Client: This site on a substrate-binding domain-containing protein mixes acidic side chains, hydrophobic patches and an exposed strand. How does one minibinder satisfy all three?

The target: MKFRARKAIVGIAAIASLSFMSACGTTADSGKSSPSAENSAGGGSSKPEGPYRIATVPKVEGISWFEAMKEGVNEFNDAQGDAVDAWQIGPDTEDAAKQVQIIEDLIAQEVDAIVVVPNDPQALTPALKKARDRGIVVITHEAPALAGTDAIDYDLEAFDNAYFGEVMFEQLASCMEGEGTFVGMVGSLTSETHMAWYNAGVEWLEKNAPGITAVAPQPYEDSNDDAKARANALEILKAYPDLGGFVNGSVSANANMAAVLKEKDNKNVCMSGLSLPSVAGPYLEEGWIYSAQAWSPGAAGYAANELALKVLNGETIESGIDLNQEGYENVTIENGLVIGEAVLMLSKGQFPDGYPF

The starting binder: MYIYRIKKDKSQHEVIATFLEFIRLLKELLKASPEEREALIEEAQDAKDKLVEDPSPLARTVLAKHKDKFDQFDKAADDYIAKVSS

This is the structural model for those sequences.
């Protein structure tokens, strides 16, 4: 995709094919490897021999969101050639203790940087501090409260999270025409970003659409798990037969509420929330989802790795830098918080070539 | 499905606020006495005109998804204008 496309690799060290030993000796020593050439263009940085090793640790492997992130990490790896060895490795379930174990293993492997999407930022803090004490660069994504702490170098956010929540709830209010009841579903009440969206959105409703009220004091939790999200969706519709709106932080909640509404032919619930184009698209076209919002996980994975590389190269990290991805061409930096402009709106309609991710 | 990027900008909040104001005015118009209709029509028309003149994908989406409400307003306004013009 063009926003992940071939940005010029600035300052990449080229391992030129140097002449091997010009000694045309008859000895077995002719198998000696050529010396590595260090051609780092990074000002003031000290570079290890060989590629920088950058691991990306998602919340979980095997769901569409983090499969899309893996594509972006792999594109970053390809774009850097021999300068970087970047890969993604995450737990098989959404579990902070499993993430800690992966981080500890990466510390033992002496990687140069860790990019992590924390399941629980506070639970990960001791492992992240340990990584930094060993000189490992630490970048988080979706953990804005860690920005400016000694646990991390930077946190990358696709956007201002309060703004994203306001956009989500504005769409809900438009569908509900300013009146009725709603409920939310998030991955966890400890999810910093999901609750930032929900809380900012509720605040927006109180000011701008006071005729819309929540049926519960907090959103339901689905642990980003499809079975739990479906069970919650069924419970919600049973508990609140007059529900007018539903808002979600997790893709699992978006997919499963839409599926349940369709199964029951229930056209009375306005849906707005986080999704992927490939997940929400059919439901948007059929009218089960009014609006969905996203950012590109691939672009975020790429941009977070680009940020890690800039730090490793000793580059100045300041507002206005370009992380070589759409939505991150001109980031804002506030006390270790790196903020893109990457909100994507998903609406009824069709691209000729299907869904982008 | 349309995918489009938006940037943090107060103008998106203005689109939605204008739409919700239009809906409120339409609800009032549909139950208004004849004496109240002219002012309500003028205010609702101003809100509709702002949305129609806004080139953003957000404004276009609101207009498309709620066409029935805008058509309902147009009919009510046209009926009133026809009445007072005769």
């Amino acid at each position: 995709m063009k926003f992940r496309a071939r940005k010029a690799i600035v300052g990449i060290a080229a391992i030129a094919s140097l002449s091997f030993m010009s000694a045309c000796g008859t000895t077995a020593d002719s198998g000696k490897s050529s010396p590595s050439a260090e051609n780092s263009a990074g000002g003031g940085s000290s570079k290890p021999e060989g590629p920088y090793r950058i691991a990306t640790v998602p919340k979980v492997e095997g769901i569409s969101w983090f499969e899309a992130m893996k594509e972006g990490v792999n594109e970053f790896n390809d774009a850097q050639g021999d300068a970087v060895d970047a890969w993604q490795i995450g737990p098989d379930t959404e579990d902070a203790a499993k993430q800690v174990q992966i981080i500890e293993d990466l510390i033992a492997q002496e990687v140069d940087a860790i990019v992590v999407v924390p399941n629980d930022p506070q639970a990960l803090t001791p492992a992240l501090k340990k990584a930094r004490d060993r000189g490992i660069v630490v970048i988080t994504h979706e953990a804005p409260a860690l920005a400016g702490t000694d646990a991390i170098d930077y946190d990358l956010e696709a956007f201002d999270n309060a703004y994203f929540g306001e956009v989500m709830f504005e769409q809900l209010a438009s569908c509900m025409e300013g009146e009725g009841t709603f409920v939310g579903m998030v991955g966890s009440l400890t999810s910093e970003t999901h609750m930032a969206w929900y809380n900012a959105g509720v605040e927006w409703l109180e000011k701008n659409a006071p005729g819309i009220t929540a049926v519960a004091p907090q959103p339901y939790e689905d642990s980003n798990d499809d079975a739990k999200a479906r069970a919650n969706a069924l419970e919600i519709l049973k508990a609140y037969p007059d529900l007018g709106g539903f808002v979600n932080g997790s893709v699992s909640a978006n997919a499963n509420m839409a599926a349940v509404l369709k199964e029951k032919d229930n056209k009375n619930v306005c849906m707005s929330g986080l999704s992927l184009p490939s997940v929400a698209g059919p439901y948007l076209e059929e009218g089960w989802i009014y609006s969905a919002q996203a950012w590109s996980p691939g672009a975020a994975g790429y941009a977070a790795n680009e940020l890690a590389l800039k730090v490793l190269n000793g580059e100045t990290i300041e507002s206005g830098i370009d992380l070589n991805q759409e939505g991150y061409e001109n980031v804002t930096i506030e006390n270790g918080l790196v903020i893109g402009e990457a909100v994507l709106m998903l609406s009824k309609g069709q691209f000729p070539d299907g869904y982008p991710f | 499905m349309y995918i489009y990027r938006i940037k943090k900008d107060k103008s998106q909040h203005e689109v939605i606020a204008t739409f919700l104001e239009f809906i409120r005015l339409l609800k009032e118009l549909l139950k208004a006495s004849p004496e109240e209709r002219e002012a309500l029509i003028e205010e609702a028309q101003d809100a509709k005109d702002k949305l129609v003149e806004d080139p953003s994908p957000l404004a276009r989406t609101v207009l498309a998804k709620h066409k029935d409400k805008f058509d309902q307003f147009d009919k009510a306004a046209d009926d009133y204008i026809a009445k007072v013009s005769s």

Consultant: We can compare mutants with the working design, the best so far, and keep only improvements. All structures and outcomes here are computed, not measured.

Client: Is K69L, in the binder's third helix, a gain-of-affinity mutation?

Consultant: No, it reduces predicted affinity. Lysine forms a salt bridge with target E177, which leucine only grazes. Losing that charge pair probably explains the drop.

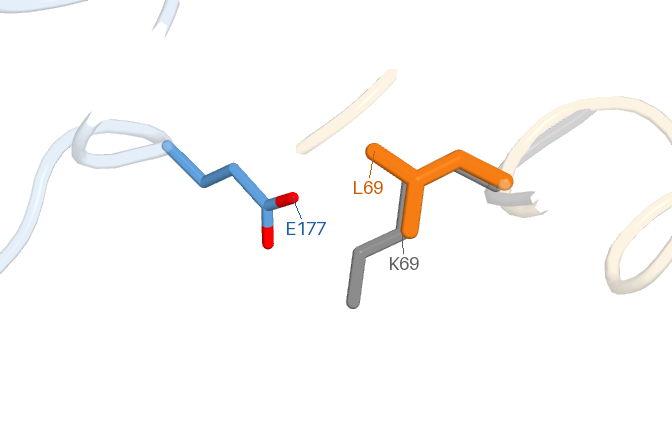
K69L beside target E177, with the old side chain gray, the new one orange and target residues blue. Throughout, dashed lines are the polar contacts of just the one model drawn; the text counts only contacts that most of the models share.

Client: What happens to binding with F19V, in the first helix?

Consultant: It is predicted to go down. Phenylalanine rests against target S174, while valine, apparently too short, makes no lasting contact. A new hydrogen bond from binder H66 to that serine does not compensate.

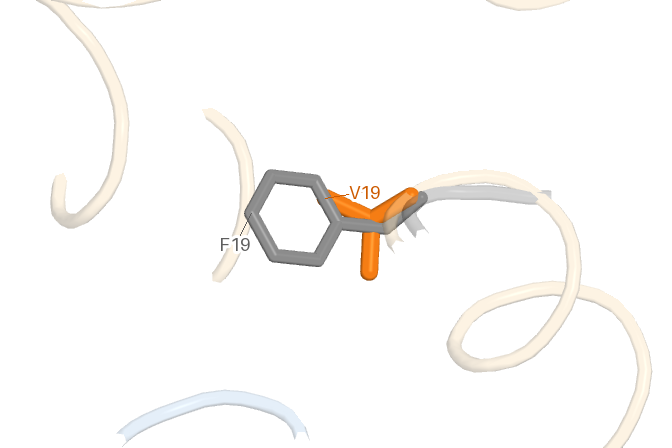
The F19V mutation in close-up.

Client: Would I6G with T61H tighten or loosen the grip?

Consultant: Loosen it, in the prediction. Binder I6, just past the strand, nestles against target Y163, V167, V343 and M345 and bonds backbone to backbone with V343. Glycine gives all that up, the binder shifts, and its Y2 loses a backbone bond to target S347. Third-helix position 61 only brushes S347 either way, so I suspect I6G, though it is not tested alone.

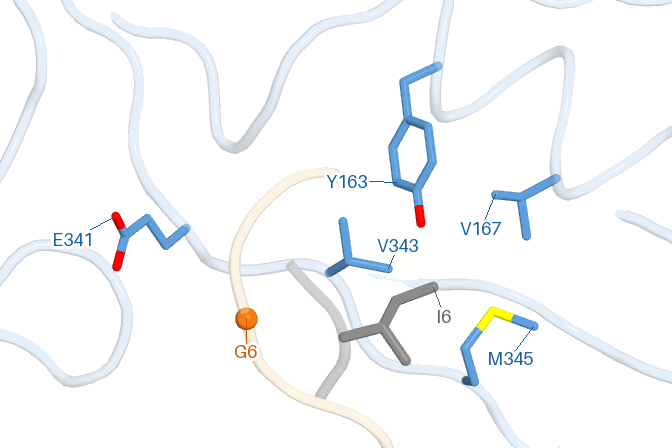
I6G with target Y163, V167, E341, V343 and M345.

Client: Does the Y4D, L20F mutant bind more tightly than the working design?

Consultant: No, predicted binding is far weaker. In the strand, aspartate keeps the backbone bond to target M345 but loses tyrosine's packing against it. In the first helix, phenylalanine extends leucine's contact with target A173 to E177, G178 and A209, while binder K27 loses its bond to E177's backbone. Lost packing or crowding could be responsible.

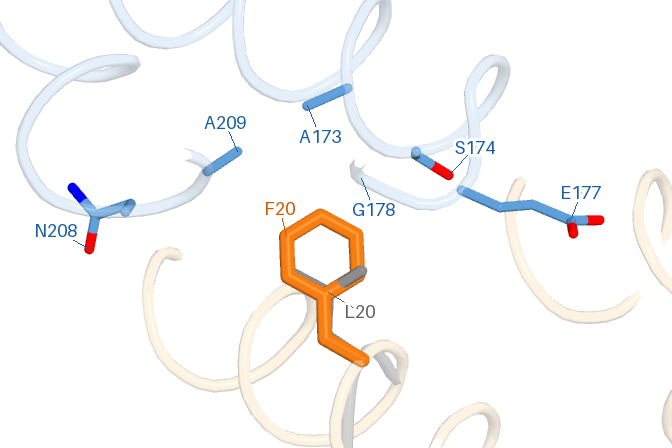
L20F with target A173, S174, E177, G178 and A209.

Client: Is M1Q, at the binder's N-terminus, a gain-of-affinity mutation?

Consultant: No, predicted affinity is about the same. Methionine lies against target P277, L284 and Y355, among others, whereas glutamine merely skims the stretch from S347 to Q350. Those methionine contacts seem dispensable.

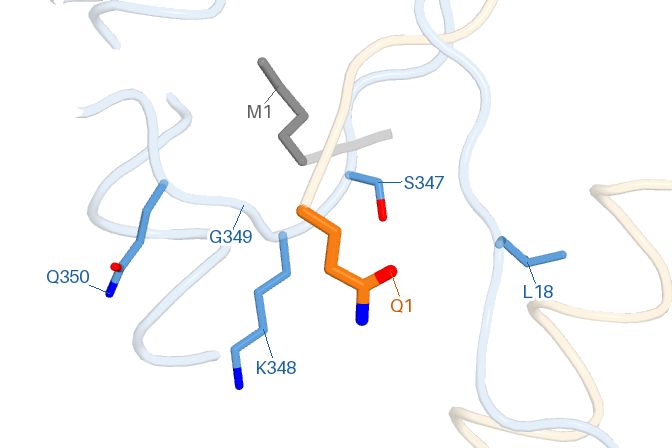
M1Q with target S347, K348, G349 and Q350.

Client: What happens to binding with A17M, in the first helix?

Consultant: It is predicted to go up, so this becomes the working design. Alanine has no stable contact, but methionine reaches target W204 and N208. Its flexible, nonpolar chain plausibly suits the tryptophan ring. Nearby, binder H13 trades its hydrogen bond to target E166 for one to W204.

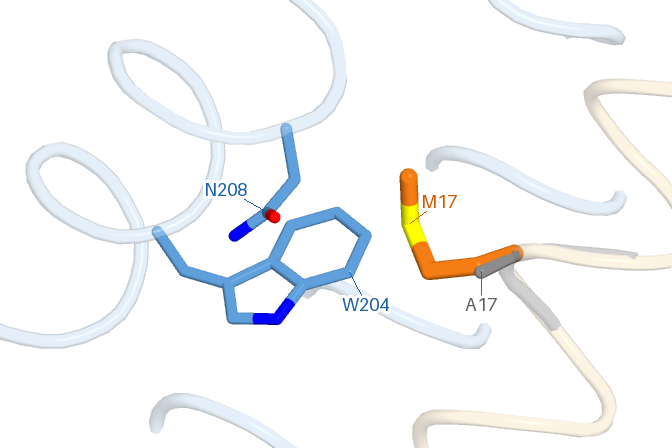
A17M with target W204 and N208.

Client: Would M1F tighten or loosen the grip?

Consultant: Neither, by the prediction. Phenylalanine covers much the same patch as methionine, including target P277, L284 and F351, and keeps the backbone bond to G349. The ring offers no apparent advantage.

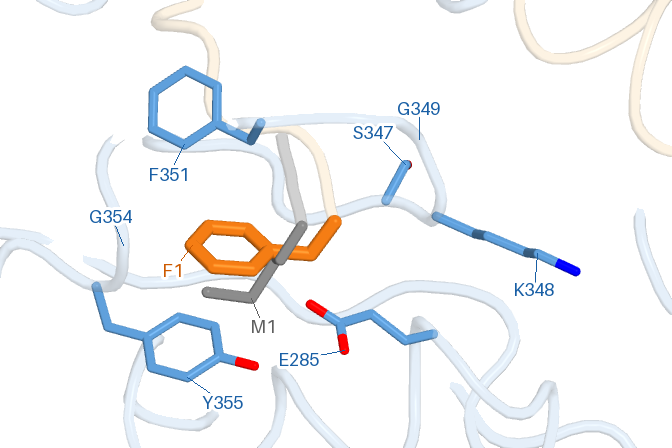
M1F with target G349, F351 and Y355.

Client: Does the Y4F, H13D mutant bind more tightly than the working design?

Consultant: No, modelled binding is weaker. Phenylalanine preserves tyrosine's contacts with target M345. In the first helix, however, aspartate forfeits histidine's hydrogen bonds to target E170 and W204 and puts a negative charge near E170. That repulsion is a likely cause, though the mutations come together.

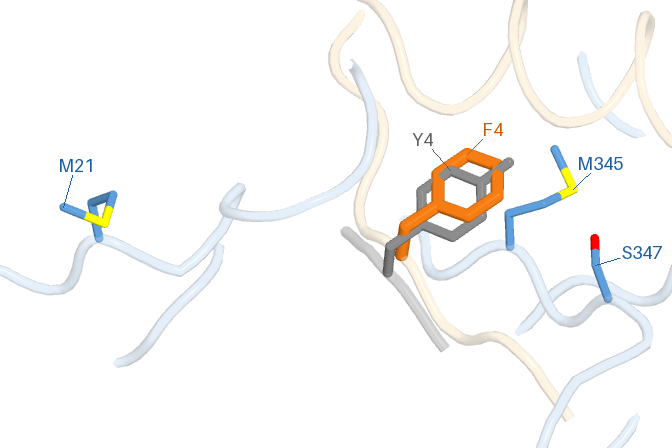
Y4F with target M21, M345 and S347.

Client: Is K7F with F19E a gain-of-affinity pair?

Consultant: No, predicted affinity falls sharply, and the mutant has no reliable placement on the target. Beforehand, the binder's loop residue K7 touches target E341 and bonds through its backbone to Y163, while F19 rests on S174. Removing a positive charge and adding a negative one may suit this acidic surface poorly, but the new contacts are unknown.

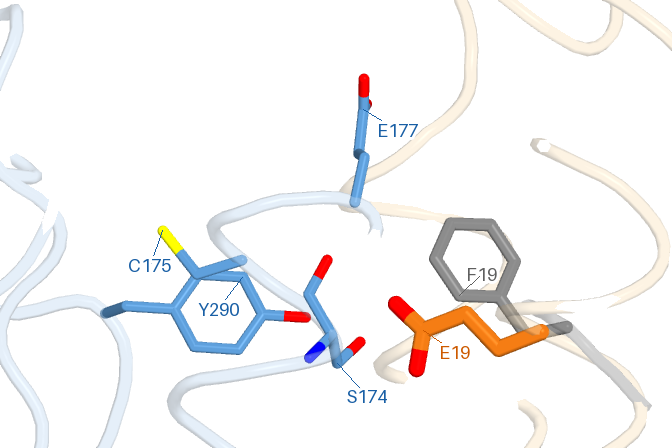
F19E overlaid on the working design's pose, with target S174, C175, E177 and Y290.

Client: What happens to binding with K65N and I81L, both in the third helix?

Consultant: It is predicted to go up, and both join A17M in the working design. Asparagine still leans on target Y290 but lacks lysine's hydrogen bond to its backbone. Leucine meets target F3, as isoleucine does. These contacts do not explain the gain, and neither mutation can be credited alone.

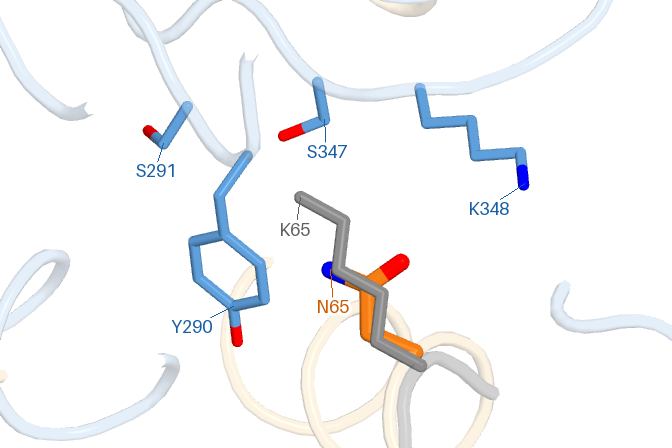
K65N with target Y290, S291, S347 and K348.

Client: Would K48I, in the second helix, tighten or loosen the grip?

Consultant: Neither, as modelled. Lysine bonds to the backbone of target K7 and touches target I9, and isoleucine keeps neither contact. They may matter little, or new contacts between binder Y2 and target Q350 and F351 may offset them.

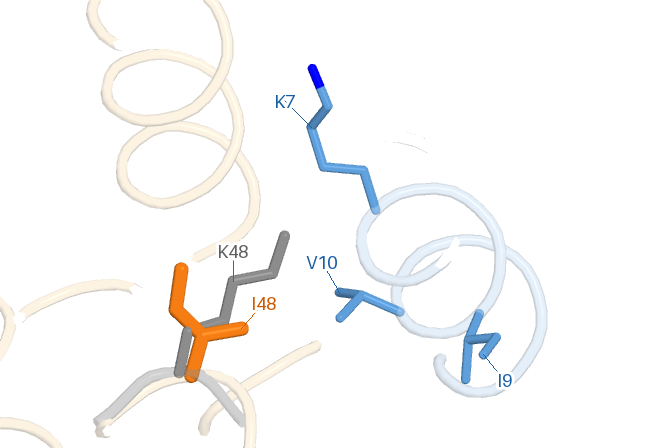
K48I with target K7, I9 and V10.

Client: Does the M1V mutant bind more tightly than the working design?

Consultant: No, predicted binding is essentially unchanged. Valine gives up methionine's packing on target L346, S347 and F351 and its backbone bond to G349, while binder Y2 picks up Q350 and F351. The terminus again looks tolerant.

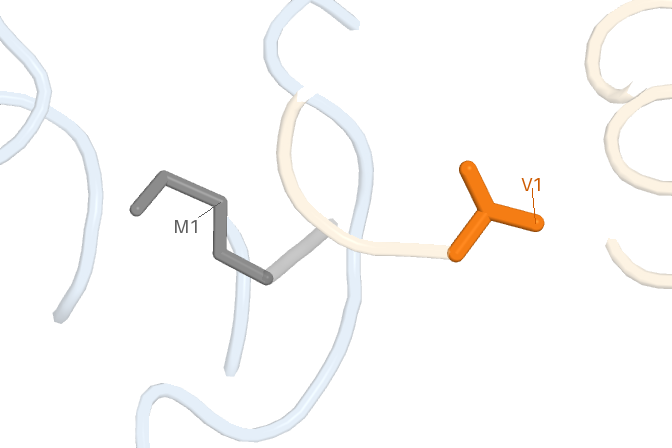
The M1V mutation in close-up.

Client: Is K8G with H13S a gain-of-affinity pair?

Consultant: No, it lowers predicted affinity. Glycine removes the binder loop's salt bridge to target D160 and most of its contact with Y163. Serine keeps histidine's hydrogen bond to target E170 but loses W204. Either loss could matter, as could a floppier loop.

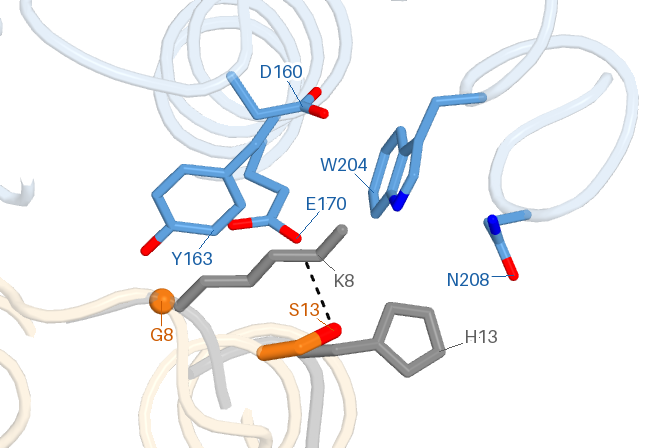
K8G and H13S with target D160, Y163, E170 and W204.

Client: What happens to binding with M1A and F70M?

Consultant: It is expected to stay put. Alanine retains methionine's contact with target F351 and the backbone bond to G349. In the third helix, methionine drops phenylalanine's contact with target I9, which suggests that contact contributes little.

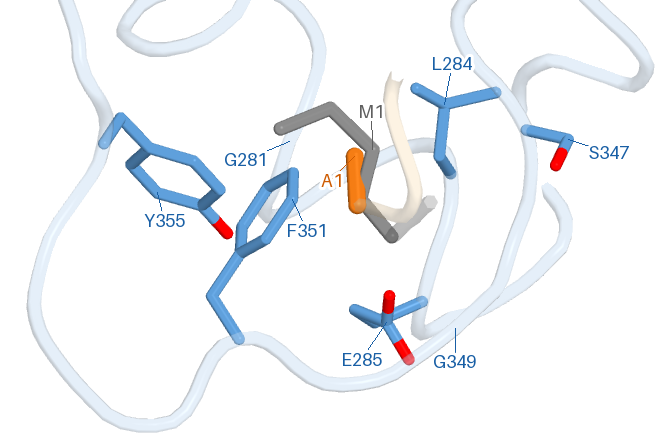
M1A with target L284, E285, G349 and F351.

Client: Would A77L, in the third helix, tighten or loosen the grip?

Consultant: Neither, the prediction says. Alanine touches target R6 and leucine touches target F3 instead, seemingly an even exchange.

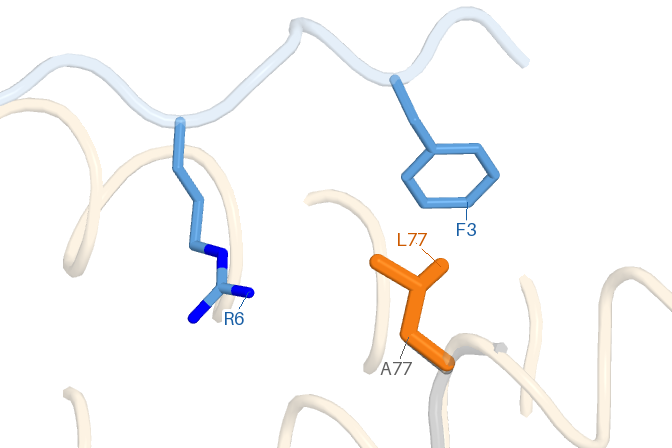
A77L with target F3 and R6.

Client: Which design is best overall, and what does this target want?

Consultant: The design carrying A17M, K65N and I81L is predicted to bind far better than the start, with a confidently modelled interface.

Its sequence: MYIYRIKKDKSQHEVIMTFLEFIRLLKELLKASPEEREALIEEAQDAKDKLVEDPSPLARTVLANHKDKFDQFDKAADDYLAKVSS

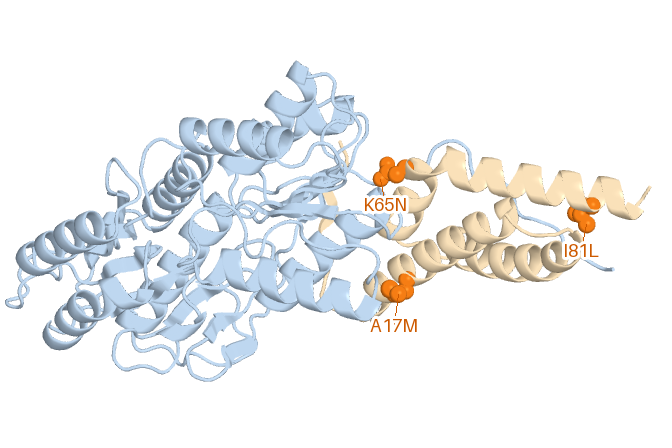
The final complex, with the target pale blue, the binder pale orange and the mutated side chains as orange spheres.

Consultant: The predictions favor a binder that pairs its backbone with target V343, M345 and S347, with hydrophobic side chains at binder positions 3 and 6 and an aromatic one at 4. Position 3 is untested, and 4 and 6 change only in double mutants.

Single mutations give the clearest evidence: methionine over alanine at 17 against target W204, phenylalanine over valine at 19 against S174, and lysine over leucine at 69 against E177. Double mutants suggest keeping binder K7, K8 and H13 near target E341, D160 and E170, respectively. Binder N65 and L81 are favored as a pair, while positions 1, 48, 70 and 77 tolerate the changes tried.

The predictions argue against glycine in the loop after the strand, acidic residues facing the target's acidic surface, and smaller side chains where the central interface relies on packing.